The binder covers a largely helical, acidic surface of its target, along with a neighbouring strand and loops that include exposed leucines. The target is a bacterial HicB family protein, a predicted nuclease of the RNase H fold, and the binder is a nanobody.

Target sequence: MNSYLHYKDYIGSVVFSEDDEVFHGKVIGIKDLLSFEGDSVSALIEDFHDAIDEYLEYCNENGKKPEKPFKGSFNVRIQPDLHRAAALAASASGKTLNAFVEDAIRLNIINTEQQ

Starting nanobody: QVQLVESGGGMVQPGGSLRLSCAASGFIFPFRSMSWVRRAPGKGPEWVSTISPGGIKTSYAESVEGRFTISRDNAKNTLYLQMNSLKPEDTALYYCAKGNPEKVGLRRAYWGQGTQVTVSS

The predicted pose of the binder on its target:
Amino acid sequence: MNSYLHYKDYIGSVVFSEDDEVFHGKVIGIKDLLSFEGDSVSALIEDFHDAIDEYLEYCNENGKKPEKPFKGSFNVRIQPDLHRAAALAASASGKTLNAFVEDAIRLNIINTEQQ
Amino acid sequence: QVQLVESGGGMVQPGGSLRLSCAASGFIFPFRSMSWVRRAPGKGPEWVSTISPGGIKTSYAESVEGRFTISRDNAKNTLYLQMNSLKPEDTALYYCAKGNPEKVGLRRAYWGQGTQVTVSS
Repeated sequence: MNSYLHYKDYIGSVVFSEDDEVFHGKVIGIKDLLSFEGDSVSALIEDFHDAIDEYLEYCNENGKKPEKPFKGSFNVRIQPDLHRAAALAASASGKTLNAFVEDAIRLNIINTEQQ
Repeated sequence: QVQLVESGGGMVQPGGSLRLSCAASGFIFPFRSMSWVRRAPGKGPEWVSTISPGGIKTSYAESVEGRFTISRDNAKNTLYLQMNSLKPEDTALYYCAKGNPEKVGLRRAYWGQGTQVTVSS
């Protein structure tokens, strides 16, 4: 089971560093590097919130549009034969290629969660 | 790993000036607010000043307002504190801190080792 932090539509992953005796985290799903850390759970959560709030403030002050994670659109590269087979299978099923791929991703995630 | 290295402290007469610097590494400096905190002999830590990530918003403790100016150079990952009209009560170890300790308290995990400022005749 993986635990993630959530705040203002951002998601943070966390690891513990035994050598440093600190929790380290980073915001996932964006290109900007947002990191946070804390020596306790409450300190870590506070720094996570602060990192995001201050990032948003930086963006506002500098006229930068804040990056948002996981907009539901992304690019993939697959083998041409697989691309053609997926397109034909989607059409045969009365689906768009997007819907076919989304269903395949959903099924794969369900299988992974069942282990 | 967050690293903050303060410099620029020293001994100065009352009414004098000093400029403190803080070199930052181990995090994305332009994305975080930064603060100065001081600890006078025999006292607990005291928040001095905070500056927003873009440098547009600043705030100061009442005891230093009008005399101290916080600034930052995001291209150099450096935080500054210009201290003018120094008084003996400004004598303290001055720390650079990541974040806004006025909002979240004075958490030592995000401080440097400090630079000593001594104001005396």

Every structure and outcome here comes from computer modelling, with nothing measured in the laboratory. Each round alters the parent sequence, meaning the best design so far. Residues are numbered sequentially along each chain, without an antibody numbering scheme.

## Round 1: P30H

Is P30H, in the binder's CDR1, worth making?

Not for binding, as no real change is expected. Histidine rests against the target's Tyr58 just as proline does. Elsewhere, binder Pro53 and Arg107 lose contact with target Glu57 and Glu46, respectively, at no evident net cost. The parent sequence keeps Pro30.

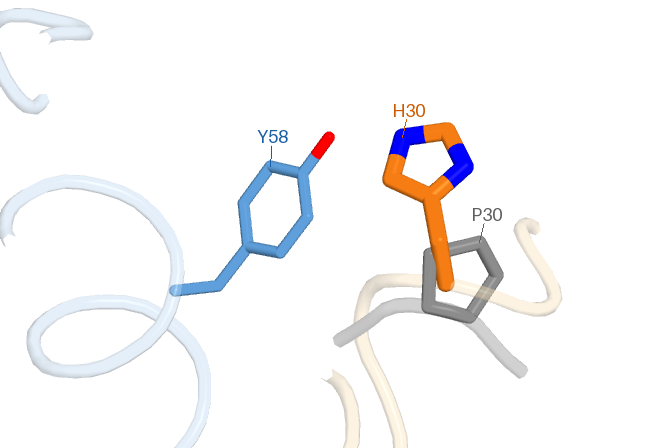
P30H beside target Tyr58, with the old side chain gray, the new one orange and target residues blue. In every panel, a dashed line is a polar contact in that particular model; the text follows the consensus of the predictions, so the two can differ.

## Round 2: P53F

True or false: P53F in CDR2 changes binding very little.

False; predicted binding deteriorates. Binder Pro53 nestles against target Glu54, Glu57 and Tyr58, whereas the phenylalanine variant cannot be placed reliably. The larger ring may not fit so close to the helix.

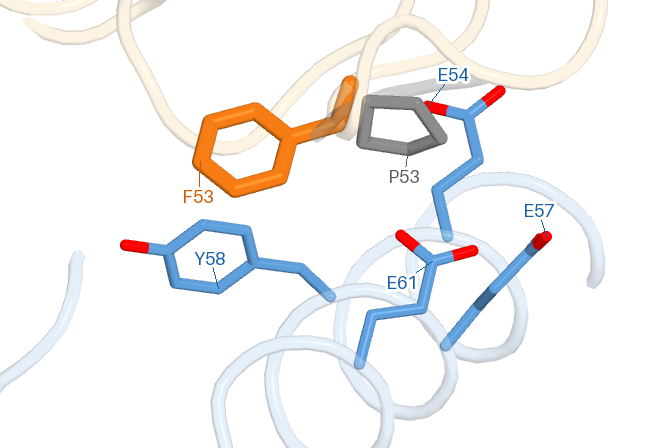
P53F with target Glu54, Glu57, Tyr58 and Glu61.

## Round 3: V104G and Y110R

Is binding worse or better with V104G and Y110R together in CDR3?

Better, by prediction, and both swaps enter the parent sequence. Binder Val104 only grazes target Glu46 and Asp50, and glycine makes no lasting contact. Binder Tyr110 hydrogen-bonds to the backbone of target Glu37 and Gly38, while arginine stays against Glu37 and forms a salt bridge with it. Binder Lys103 and Arg107 lose their salt bridges. This round alone cannot assign the gain to either swap.

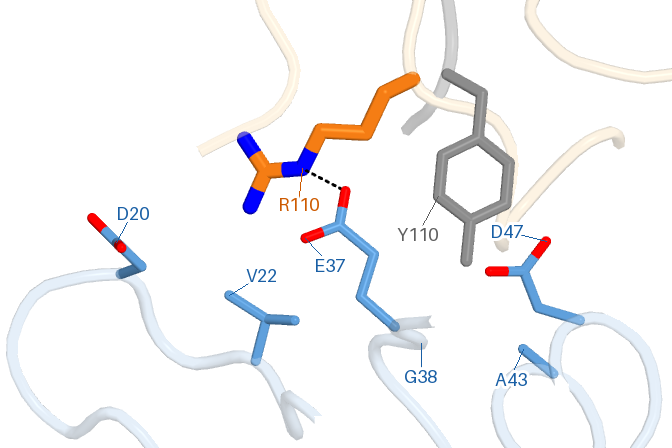
Y110R among target residues including Glu37, Gly38 and Asp47.

## Round 4: G54H

Would G54H in CDR2 be worthwhile?

Probably not; binding is predicted to fall sharply. Binder Gly54 makes a backbone hydrogen bond to target Glu61, and with histidine no dependable arrangement emerges. The loop may need glycine's small size or unusual backbone freedom.

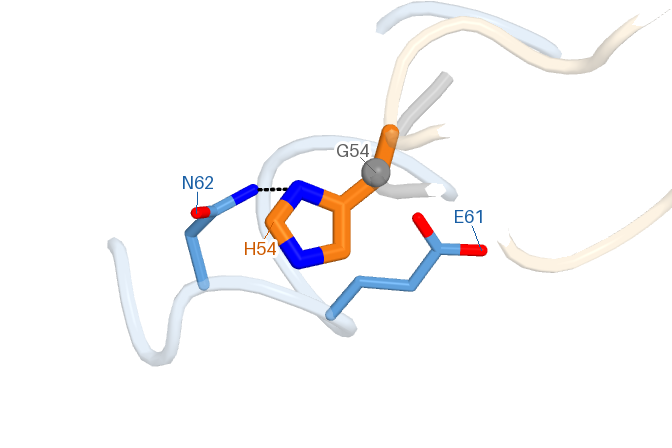
G54H beside target Glu61 and Asn62.

## Round 5: I28L

True or false: I28L in CDR1 leaves binding much as it is in the parent sequence.

False; modelled binding weakens. Binder Ile28 leans on target Leu33, but the leucine variant's placement is uncertain. Since both side chains are hydrophobic and equal in size, shape may be what matters.

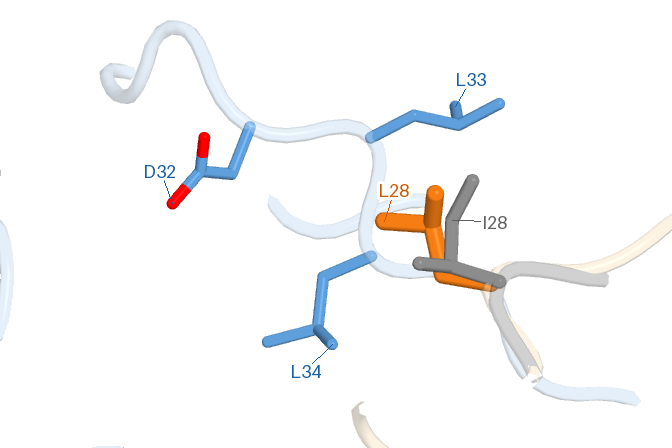
I28L with target Asp32, Leu33 and Leu34.

## Round 6: G54L

Does G54L make binding worse or better?

Much worse, according to the prediction. The model no longer settles on a complex, leaving the backbone hydrogen bond from binder Gly54 to target Glu61 in doubt. A hydrophobic side chain fares as poorly as histidine, which suggests a problem of geometry.

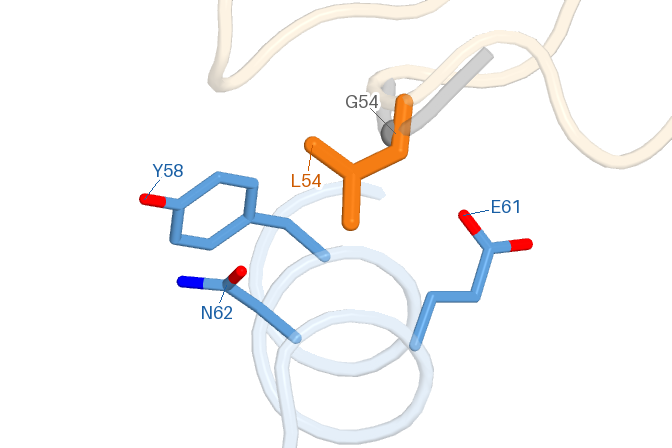
G54L with target Tyr58, Glu61 and Asn62.

## Round 7: K98Y

Consider K98Y at the base of CDR3. Is it worth it?

Probably not, since weaker binding is expected. Binder Lys98 forms a salt bridge with target Asp47. The variant yields no trustworthy contacts, but neutral tyrosine cannot supply that charge pairing, a plausible reason for the drop.

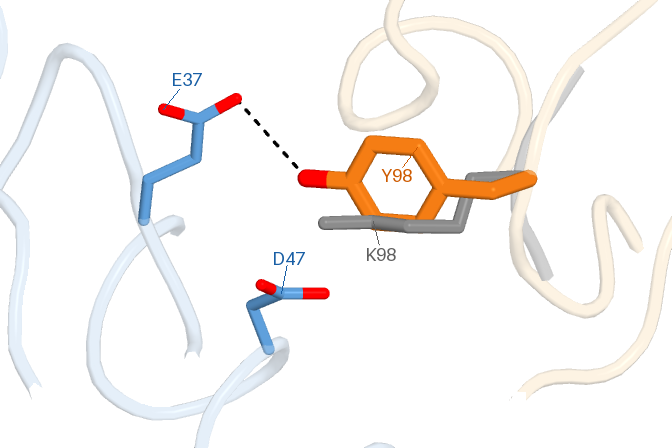
K98Y with target Glu37 and Asp47.

## Round 8: R32K

True or false: R32K in CDR1 has little effect on binding.

False; computed binding deteriorates severely. Binder Arg32 forms salt bridges with target Asp47 and Glu54 while lying against Ala51. Lysine keeps the charge, yet the variant has no well-defined position on the target. Arginine's reach and broad, hydrogen-bonding tip are probably important.

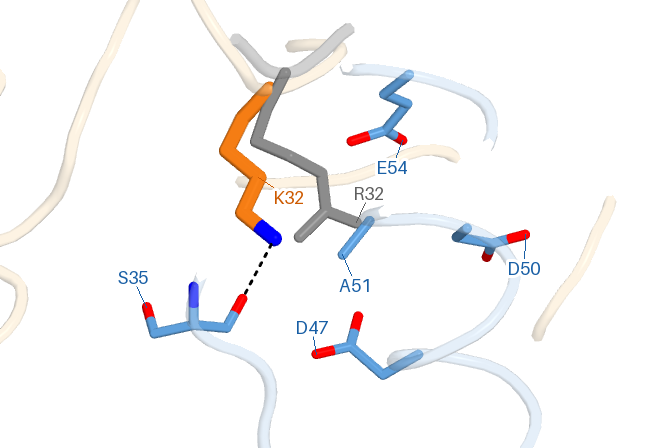
R32K with target residues including Asp47, Ala51 and Glu54.

## Round 9: R110Y

Is binding worse or better with R110Y in CDR3?

Neither; it is predicted to stay about the same. Binder Arg110's salt bridge to target Glu37 disappears, and the restored tyrosine finds no consistent partner. This variant differs from the start only by V104G, so that swap probably accounts for the gain in round 3, though the contacts do not explain why. The parent sequence retains Arg110.

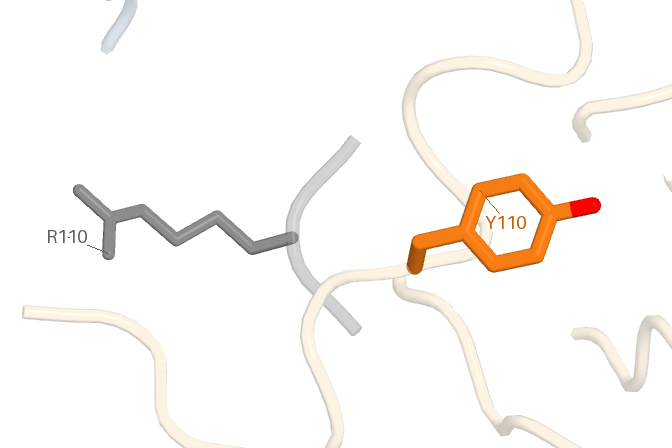
R110Y, with the old binder laid onto the new pose.

## Round 10: P30Y and F31R

Are P30Y and F31R worth making together in CDR1?

Probably not; a large loss of binding is predicted. In the parent sequence, Pro30 just brushes target Tyr58, while Phe31 sits among target Asp32, Leu34, Tyr55 and Tyr58. The variant cannot be positioned with confidence. Putting a charge into that mostly hydrophobic patch may be costly, but neither swap is tested alone.

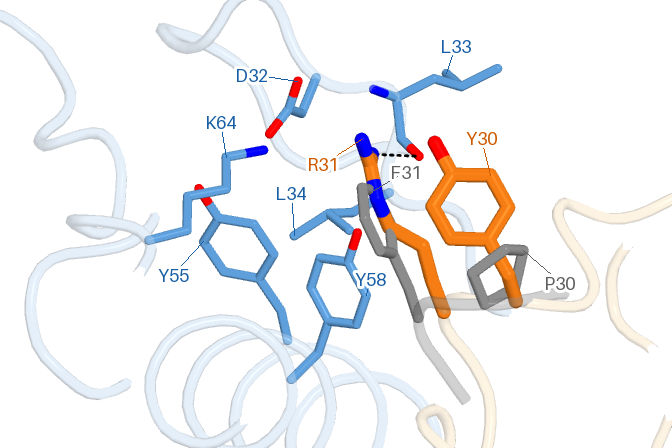
P30Y and F31R with target residues including Leu34, Tyr55 and Tyr58.

## Round 11: I28P

True or false: compared with the parent sequence, I28P hardly alters binding.

False; predicted binding improves greatly, and Pro28 is carried forward. Proline touches target Leu33 as isoleucine does, so the contacts alone do not explain the gain. Its ring restricts the backbone and may hold CDR1 in a suitable shape better than isoleucine or leucine can.

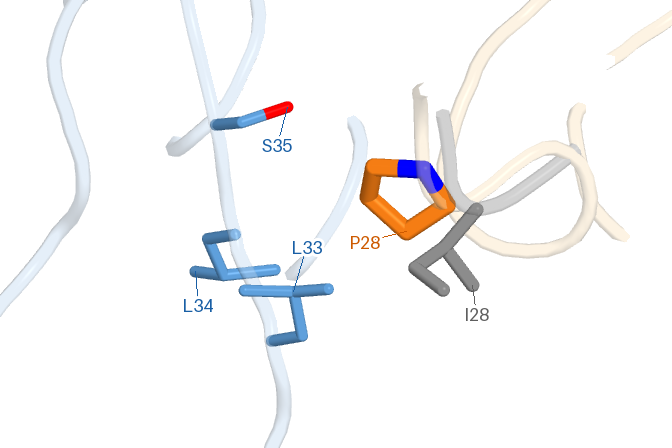
I28P with target Leu33, Leu34 and Ser35.

## Round 12: G54R

Is the nanobody a worse or better binder with G54R?

Far worse, the model predicts. Arginine could in principle pair with target Glu61, the hydrogen-bond partner of binder Gly54's backbone, but no reliable complex results. Histidine, leucine and arginine all fare badly here, supporting the inference that this spot needs glycine.

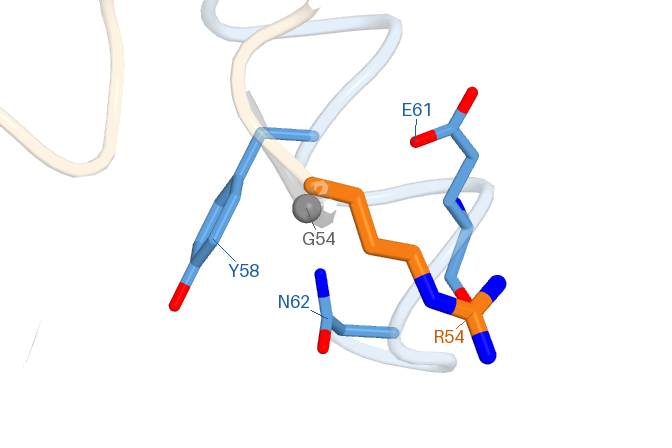
G54R with target Tyr58, Glu61 and Asn62.

## Round 13: F27M

Is F27M in CDR1 a swap worth taking?

Probably not; binding is expected to decline. Phenylalanine and methionine both merely skim target Ser35, while binder Arg108 loses its packing against target Glu46. The local contacts offer no explanation, though the aromatic ring may support the binder's own loop structure.

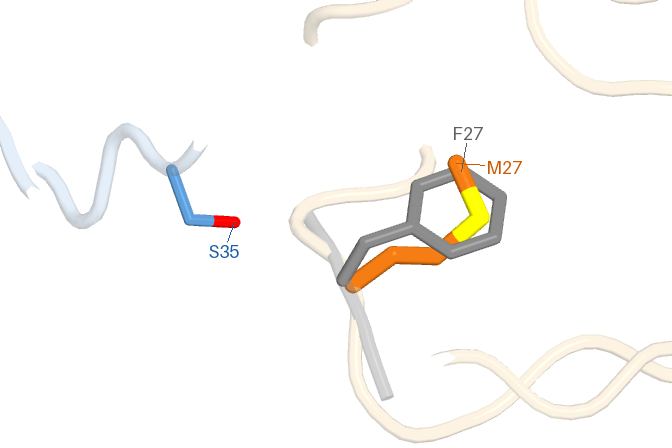
F27M beside target Ser35.

## Round 14: G104R

True or false: G104R in CDR3 makes little difference to binding.

False; modelled binding improves, and Arg104 joins the parent sequence. Where glycine has no stable contact, arginine lies against target Glu46 and Asp50 and forms a salt bridge with Asp50. A long, positive side chain seems to suit this acidic stretch, even though binder Lys98 loses a salt bridge to target Glu37 and binder Arg108 stops packing against Glu46.

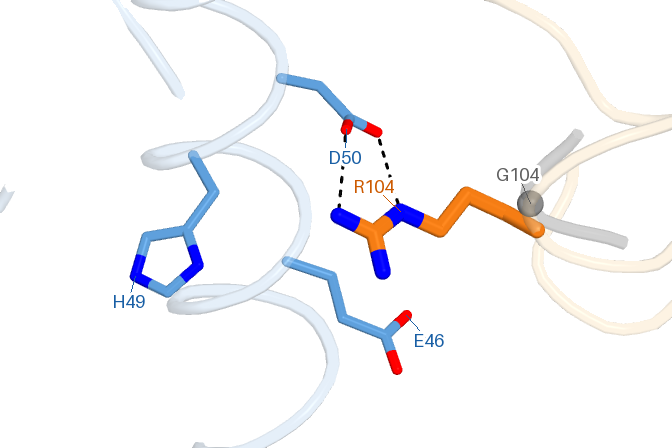
G104R with target Glu46, His49 and Asp50.

## Round 15: R32K

With Pro28 and Arg104 now in the binder, is binding worse or better with R32K?

Again far worse in the prediction. Lysine keeps the salt bridge to target Glu54 but lacks arginine's contacts with Asp47 and Ala51. Binder Ser33 gains a hydrogen bond to Glu54, yet binder Pro28 and Phe31 come away from target Leu33, and binder Val2 from target Glu37. Arg32 thus appears to help seat the wider interface.

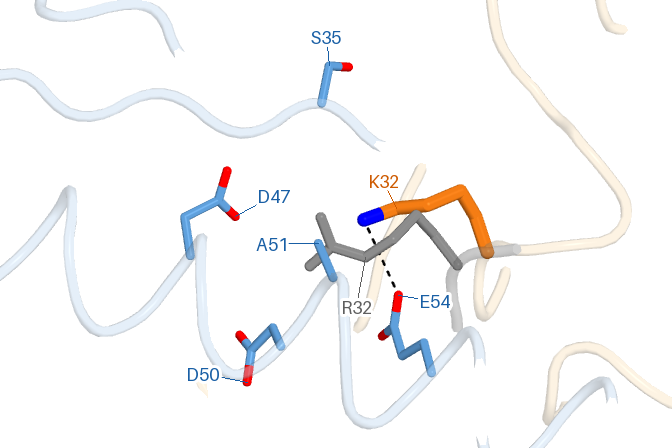
R32K with target Ser35, Asp47, Asp50, Ala51 and Glu54.

## Round 16: R104E

Would R104E in CDR3 pay off?

Probably not; binding is predicted to drop. Binder Arg104's salt bridge with target Asp50 gives way to a negative charge close to target Asp50 and Glu54. Repulsion probably adds to the cost of the lost pairing.

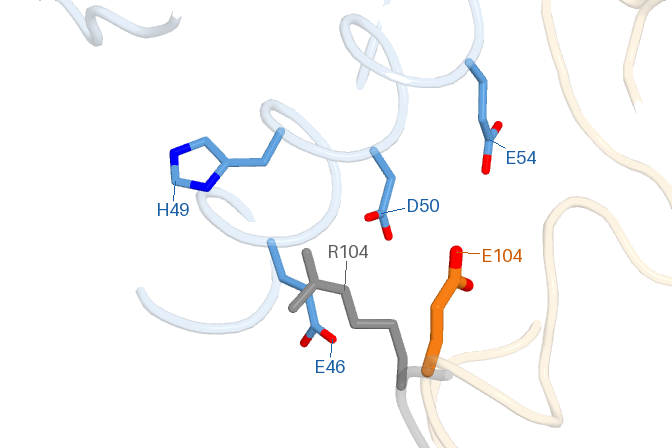
R104E with target Glu46, His49, Asp50 and Glu54.

## Round 17: F31I and R32Y

True or false: F31I and R32Y together change binding very little.

False; computed binding falls steeply, and the variant's placement is unresolved. The swaps remove both the Phe31 ring, which meets the target's leucines and tyrosines, and the Arg32 charge, which pairs with target Asp47 and Glu54. Losing arginine could be enough, judging by R32K, but the effects cannot be separated here.

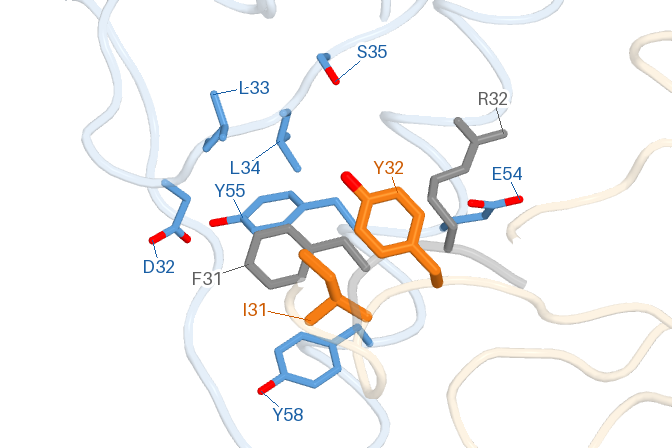
F31I and R32Y with target residues including Leu33, Leu34, Glu54, Tyr55 and Tyr58.

## What this target wants

The best design overall comes from round 14 and differs from the start by I28P, V104R and Y110R. It is predicted to bind far better than the start, with moderate confidence in the modelled interface.

Final nanobody: QVQLVESGGGMVQPGGSLRLSCAASGFPFPFRSMSWVRRAPGKGPEWVSTISPGGIKTSYAESVEGRFTISRDNAKNTLYLQMNSLKPEDTALYYCAKGNPEKRGLRRARWGQGTQVTVSS

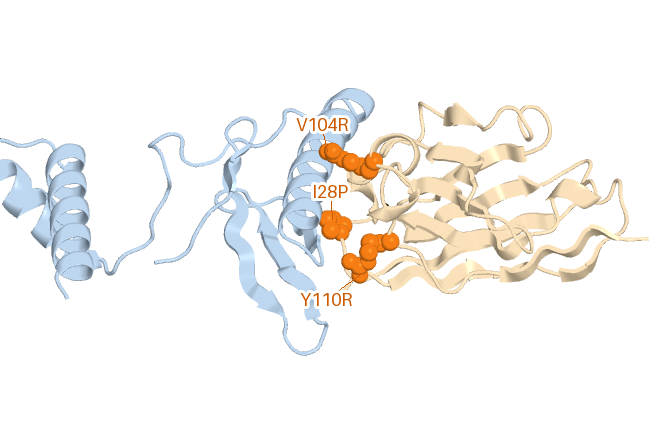
The whole final complex, with the target pale blue, the binder pale orange and side chains that differ from the start as orange spheres.

The predictions favor positive side chains facing the target's acidic helix. Binder Arg32 spans target Asp47 and Glu54, binder Lys98 pairs with Asp47, Lys103 and Arg104 both meet target Asp50, and binder Arg108 reaches target Glu46. At binder position 110, arginine and tyrosine serve about equally.

They also favor a close fit in CDR1 and CDR2: rigid Pro28 against target Leu33, compact Pro53 against the helix, and Gly54 with its backbone bonded to target Glu61. Aromatic Phe31 covers the target's leucine and tyrosine patch, although its contribution is never isolated.

The changes to avoid in the binder, by these predictions, are bulk at 53 or 54, a negative charge at 104, tyrosine at 98, leucine at 28, methionine at 27, and replacing Arg32, even with lysine.